The starting design was a 94-residue minibinder that laid its third and fourth helices against the target, a Ner winged helix-turn-helix DNA-binding domain-containing protein. Nothing here was measured; every structure and outcome was computed.

Target sequence: MNEKKRLKKQASQDWHRADIVAAIHKAGWTLRKLATHHGYKQATTLSVALDRPWPKGERIIASAIGVDPAIIWPSRYCVRNKE

Starting binder: SNEEEEGNRKALAIVRELRSIVRGYKKREPSDKRMRSLRSTVIKYANEIAKLVKSKQLKNVVDAILEVARETRSYRIAVGLFLRFLAILAEQLQ

Modelled complex:
Amino acid sequence: MNEKKRLKKQASQDWHRADIVAAIHKAGWTLRKLATHHGYKQATTLSVALDRPWPKGERIIASAIGVDPAIIWPSRYCVRNKE
Amino acid sequence: SNEEEEGNRKALAIVRELRSIVRGYKKREPSDKRMRSLRSTVIKYANEIAKLVKSKQLKNVVDAILEVARETRSYRIAVGLFLRFLAILAEQLQ
Repeated sequence: MNEKKRLKKQASQDWHRADIVAAIHKAGWTLRKLATHHGYKQATTLSVALDRPWPKGERIIASAIGVDPAIIWPSRYCVRNKE
Repeated sequence: SNEEEEGNRKALAIVRELRSIVRGYKKREPSDKRMRSLRSTVIKYANEIAKLVKSKQLKNVVDAILEVARETRSYRIAVGLFLRFLAILAEQLQ
């Protein structure tokens, strides 16, 4: 019981939304530019990945930042028992 | 142009119908049977929408919906993604 709660607590160290957006900007992108680059009309489509798990949108954002998506959203890529 | 507008109008009606259906799934308890029904319904409707829309940007949102239907395992995550992408699609079709 405590082991699963500790794993969930560790996984809850997802980056804050503001820090993700800042990292995108530091990499030379904006959410809008990144979205249109990948064939979406507006930033709102890609922002879905900021709000909830969407693996493709997560890969797009993480690739632009230059890190693995699991670094940005540990909670979304956490294996339940780390088995 | 008129043909594209007519296709978009028909697509919007289908998007609105699918949004209503998915909202019904949101209220139901998850189950494997209900998840299979949700996937099948969304795939059927999304394929119809894809036949009607012409723009690459619209097709890309439909493709995102299809990808979720095929690959997302969590019932609640899938419902949430469907509703978000369908809302985006409806806005772009207006």

On binder helix 3, Gln57 rested on target Lys41, Glu67 lay against target Lys56, and Asn60 touched target Tyr40 while hydrogen bonding to the backbone of target Gly39. On helix 4, Leu81, Phe85 and Ile88 covered a patch formed by target Thr45, Val48, Arg52 and Trp54. Binder Arg84 made a salt bridge with target Asp51, and binder Gln92 met target Lys41.

The first mutant was Arg84Ala + Phe85Ser. Besides its salt bridge, Arg84 had touched target Val48 and Arg52, while Phe85 had covered target Thr45, Val48 and Trp54. The swaps were predicted to leave a far weaker binder. No reliable pose emerged, perhaps because so much side-chain surface was gone, though the pair could not show which loss mattered.

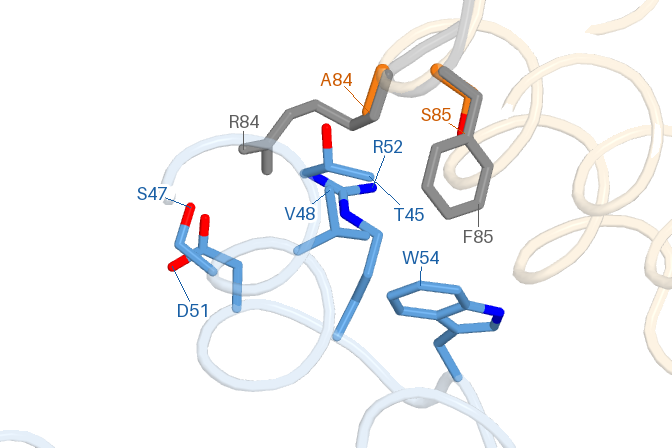
Arg84Ala + Phe85Ser laid onto the parent pose, with old side chains gray, new ones orange, and target residues including Val48, Asp51 and Trp54 blue. Throughout, dashed lines are the polar contacts of just the one model drawn; a bond that most other predictions lack is treated as absent in the text.

Leu81Met + Phe85Trp changed two residues that shared target Trp54, with Leu81 also touching target Arg52. As modeled, the pair appeared to impair binding severely, and the binder found no dependable placement. Both replacements were hydrophobic, which suggested that this patch required a particular shape as well as nonpolar character.

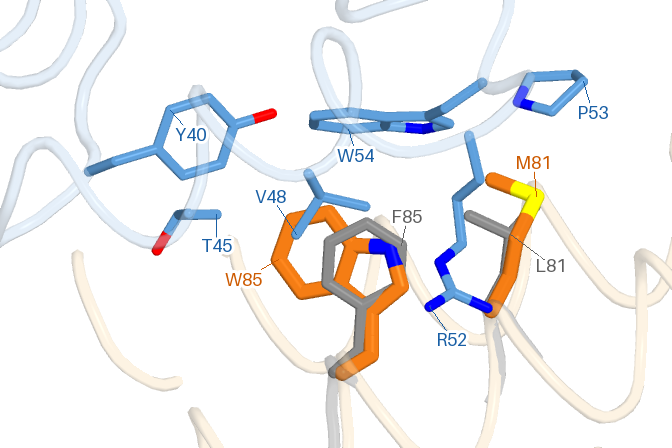
Leu81Met + Phe85Trp laid onto the parent pose near target Val48, Arg52 and Trp54.

Arg84Met replaced only the arginine that lay across target Val48 and Arg52 and paired with target Asp51. With it applied, predicted binding was greatly reduced, and the pose became uncertain. Methionine is long and flexible but uncharged, so the lost salt bridge was a plausible cause.

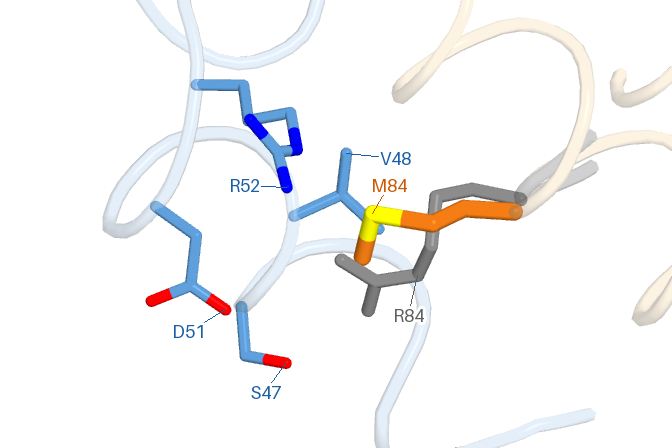
Arg84Met beside target Ser47, Val48, Asp51 and Arg52.

Arg28Lys + Val61Ile altered a binder loop residue with no lasting target contact and a helix 3 valine that grazed target Thr45. With both installed, the design was computed to be a superior binder, and it became the parent sequence. Ile61 settled against target Tyr40 and Thr45, while binder Phe85 and Ile88 eased away from that threonine. The added carbon may have filled a small gap, but neither swap was tried alone.

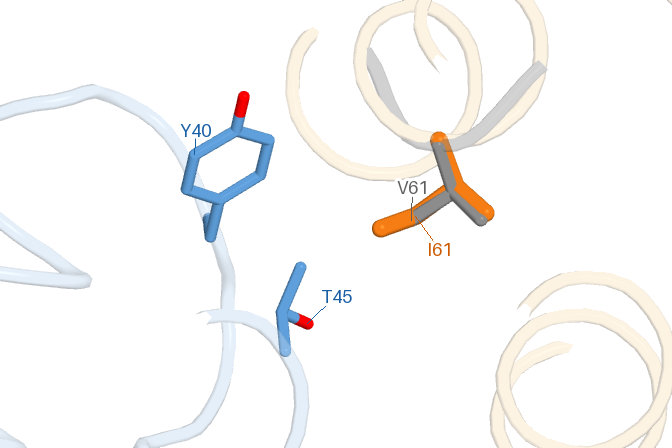
Val61Ile beside target Tyr40 and Thr45.

Phe85Ser, now on its own, exchanged the ring that sat on target Val48 and Trp54 for a small polar group. It was predicted to make the binder much weaker, and no credible complex formed. Serine probably could not cover those nonpolar neighbors, and keeping binder Arg84 did not compensate.

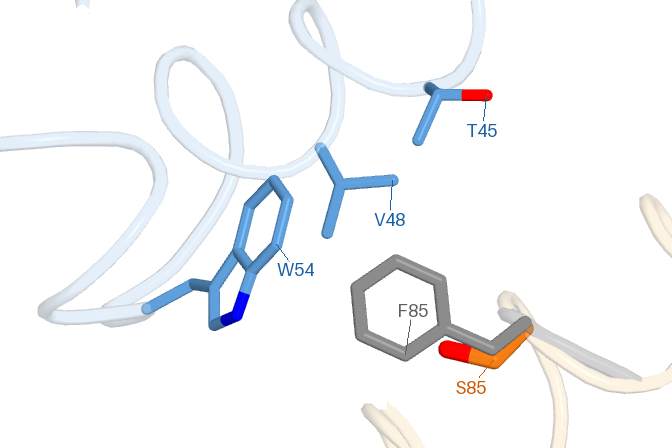
Phe85Ser laid onto the parent pose near target Thr45, Val48 and Trp54.

Gln57His changed the helix 3 residue that leaned on target Lys41. In the model it appeared to enhance binding, and it was carried forward. His57 kept that contact and added target Tyr40, although binder Ile61 lost its packing against target Tyr40 and Thr45. A flat imidazole ring may have suited this target loop better than a flexible amide did.

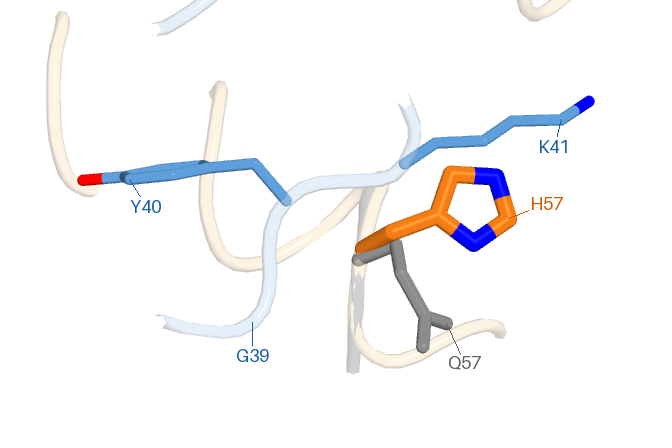
Gln57His beside target Gly39, Tyr40 and Lys41.

Arg84Ser + Ile88Phe came next. In this parent sequence, Arg84 rested only on target Val48, and Ile88 skimmed target Thr44, Thr45 and Val48. Computed binding fell sharply, with no trustworthy pose. Lost packing at position 84 or crowding at 88 could each have contributed.

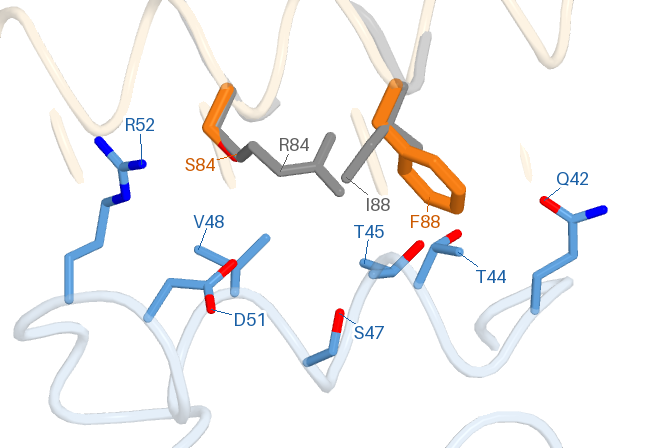
Arg84Ser + Ile88Phe laid onto the parent pose near target Thr44, Thr45, Val48 and Asp51.

Ile61Ser + Leu81Asp put polar groups where Ile61 had brushed target Thr45 and Leu81 had pressed against target Arg52 and Trp54. The mutant was predicted to be a far inferior binder and could not be placed with confidence. Although aspartate can pair with arginine, burying its charge beside a tryptophan may have been costly. The serine's share remained unknown.

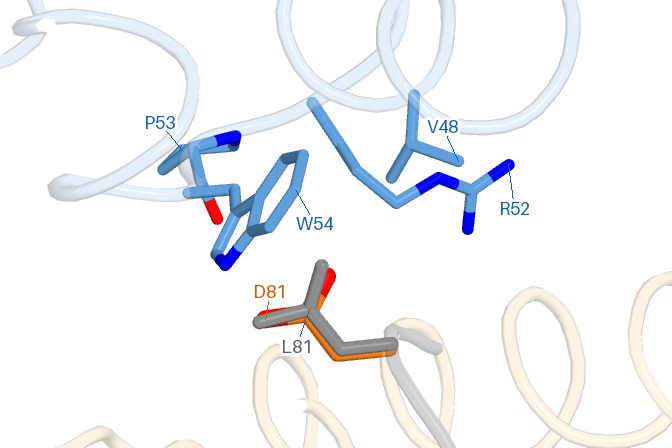
Leu81Asp laid onto the parent pose near target Arg52, Pro53 and Trp54.

Asn60His replaced the amide that hydrogen bonded to the backbone of target Gly39 and touched target Tyr40. Swapping in histidine left a much weaker binder in the prediction. Yet His60 kept both interactions and added packing against target Gly39, so the contacts did not explain the loss.

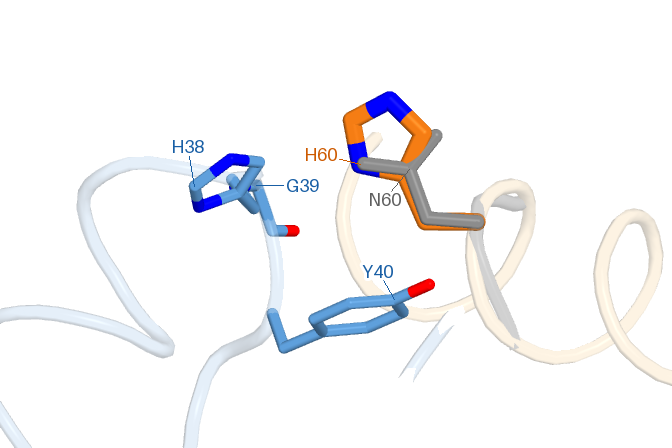
Asn60His beside target His38, Gly39 and Tyr40.

Glu67Arg + Arg84His reversed the charge of a residue touching target Lys56 and shortened the one on target Val48. The modeled pair appeared to impair binding badly, leaving no clear pose. Repulsion from the target lysine was one possible reason, and histidine's shorter reach and usually neutral ring another.

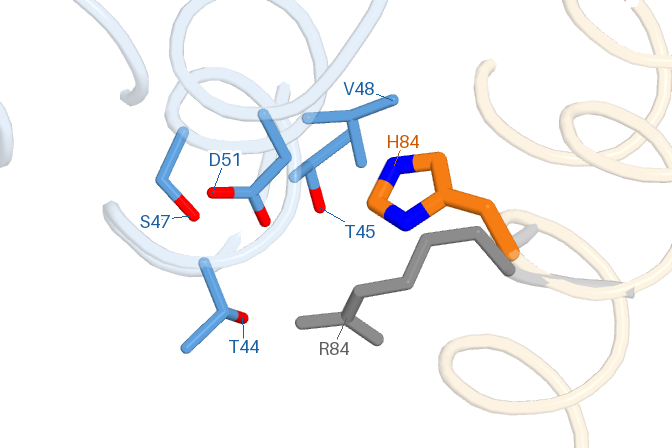
Arg84His laid onto the parent pose near target Ser47, Val48 and Asp51.

Lys56Ser + Arg84Ile changed the binder's own Lys56, which just reached target Gly39, along with the arginine on target Val48. With these applied, predicted binding was reduced. The binder adopted a different pose, with Ile84 against target Ala22 and Ala23 and Ser56 making no consistent contact. The new packing thus seemed to reflect a move to a less favorable site.

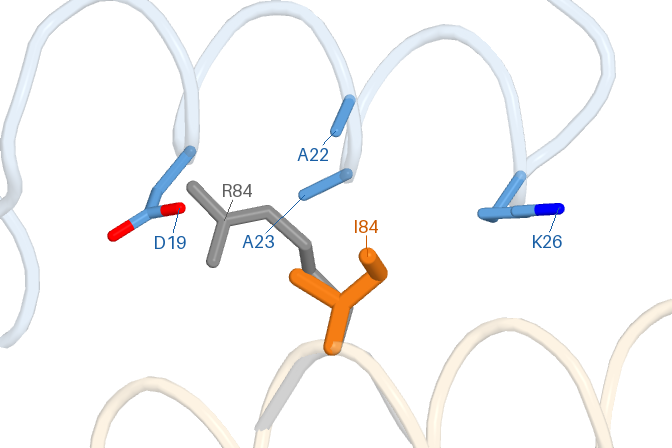
Arg84Ile near target Asp19, Ala22, Ala23 and Lys26, with the old binder laid onto the new pose.

Ala64Asp placed a carboxylate on helix 3, where alanine had made only glancing contact with target Trp54. With it installed, the design proved a superior binder in the computation and became the parent sequence. Asp64 hydrogen bonded to target Tyr40, nestled against that ring and target Trp54, and formed a salt bridge with target Lys56. Having both a donor and a positive charge within reach probably repaid the cost of taking aspartate out of water.

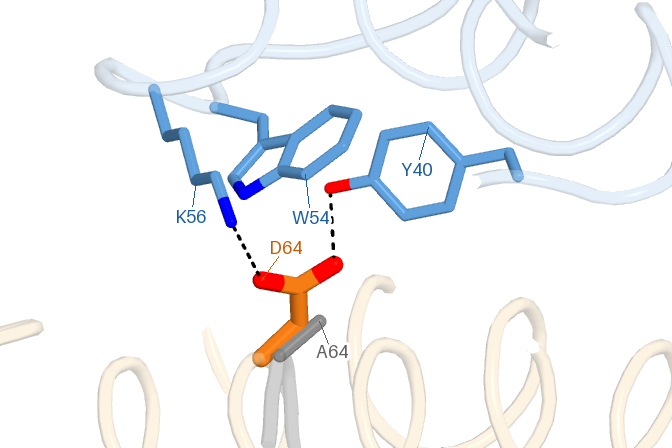
Ala64Asp beside target Tyr40, Trp54 and Lys56.

Asp64Tyr then put an aromatic ring in place of that aspartate among target Tyr40, Trp54 and Lys56. The swap was expected to leave a far weaker binder, and no convincing pose remained. Tyrosine gave up the salt bridge, but since uncharged alanine had been tolerated, its bulk was probably also to blame.

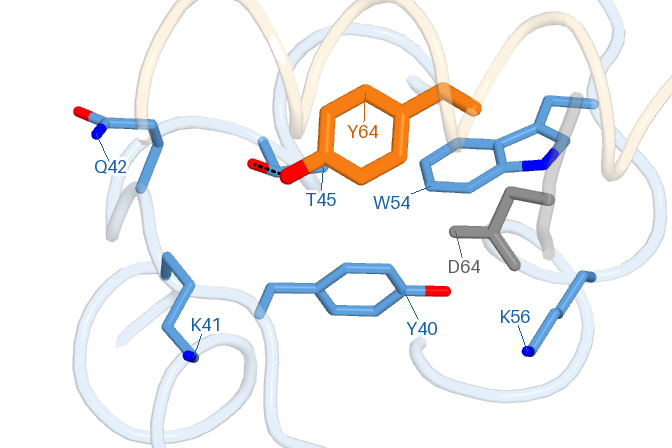
Asp64Tyr beside target Tyr40, Thr45, Trp54 and Lys56.

Lys56Arg kept the positive charge of the binder residue that lightly touched target Gly39. As modeled, it appeared to leave binding about the same, and the parent sequence kept its lysine. Arginine made the same faint contact, as suited a position on the rim of the interface.

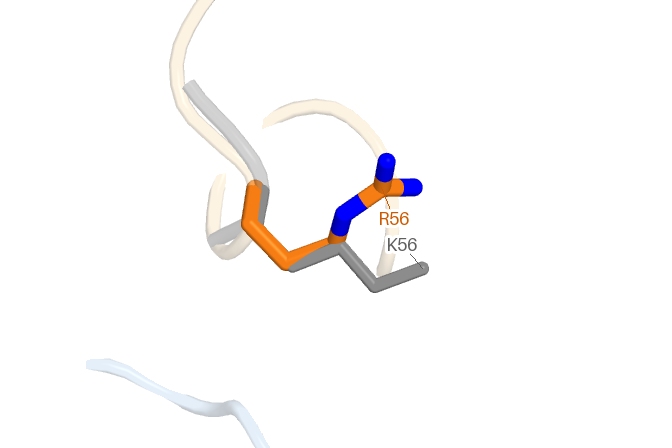
Lys56Arg on the binder, with no target residue close enough to be drawn.

Phe85Trp + Ile88Lys enlarged the ring on target Val48 and Trp54 and added a charge where isoleucine had grazed target Thr44, Thr45 and Val48. Predicted binding was greatly reduced, and the placement was unreliable. Both mutants containing Trp85 had now fared badly, consistent with crowding, but each carried a second swap that could have been responsible.

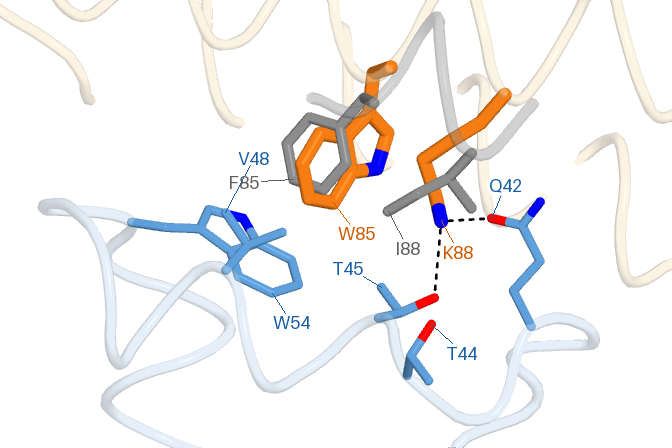
Phe85Trp + Ile88Lys beside target Thr44, Thr45, Val48 and Trp54.

Phe85Ala trimmed the side chain on target Val48 and Trp54 to a methyl group. This mutant was computed to be a much inferior binder, without a settled pose. Since nonpolar alanine fared like polar serine, the missing ring surface was the likeliest common cause.

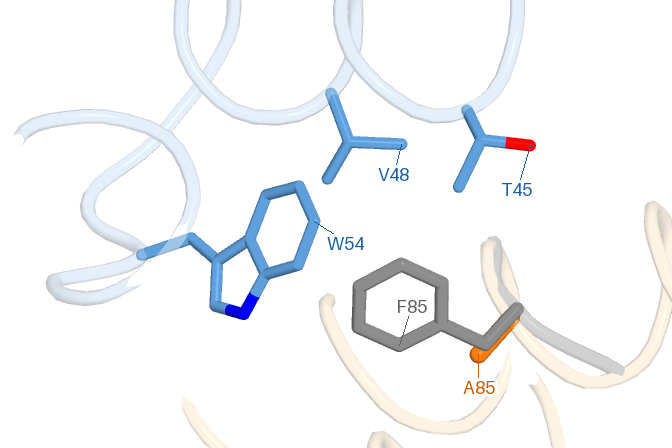
Phe85Ala laid onto the parent pose near target Thr45, Val48 and Trp54.

Arg84Tyr replaced an arginine that, in this parent sequence, again touched target Val48 and Arg52 and bridged to target Asp51. Swapping in tyrosine left a far weaker predicted binder with no well-defined complex. As with methionine, a large neutral side chain seemed unable to stand in for the charged one, even though it removed a like charge near target Arg52.

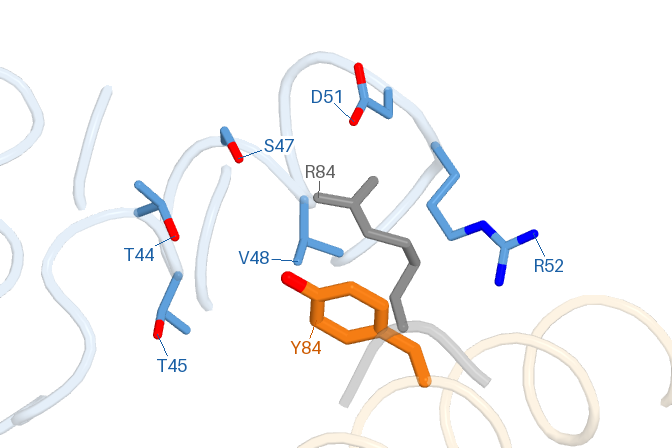
Arg84Tyr beside target Val48, Asp51 and Arg52.

The best design overall carried Arg28Lys + Gln57His + Val61Ile + Ala64Asp. It was predicted to bind far better than the starting design, and its interface was modeled with confidence.

Final binder: SNEEEEGNRKALAIVRELRSIVRGYKKKEPSDKRMRSLRSTVIKYANEIAKLVKSKHLKNIVDDILEVARETRSYRIAVGLFLRFLAILAEQLQ

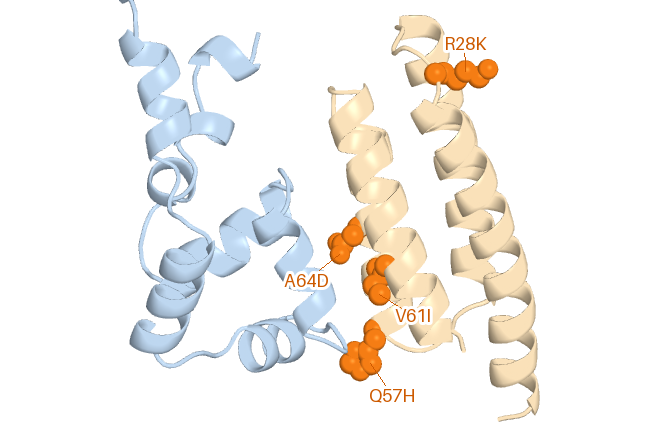
The final complex, with the target pale blue, the binder pale orange and the side chains that differ from the start as orange spheres.

The predictions favored a binder with compact polar side chains along helix 3. His57 and Asn60 both hydrogen bonded to the backbone of target Gly39 and lay against target Tyr40, while the short, acidic Asp64 engaged target Tyr40, Trp54 and Lys56. On helix 4 they favored a nonpolar center, with Leu81 against target Arg52 and Trp54 and the Phe85 ring over target Val48 and Trp54, next to a long, positive Arg84 reaching target Asp51. Binder Ile77 and Gln92 added contacts with target Pro53 and Lys41, respectively, but were never varied.

The clearest things to avoid, by these predictions, were small residues at binder position 85, neutral replacements at 84, a bulky ring at 64 and histidine at 60. Tryptophan at 85 and changes at 67, 81 and 88 looked unfavorable too, but appeared only in pairs, so their individual effects remained open.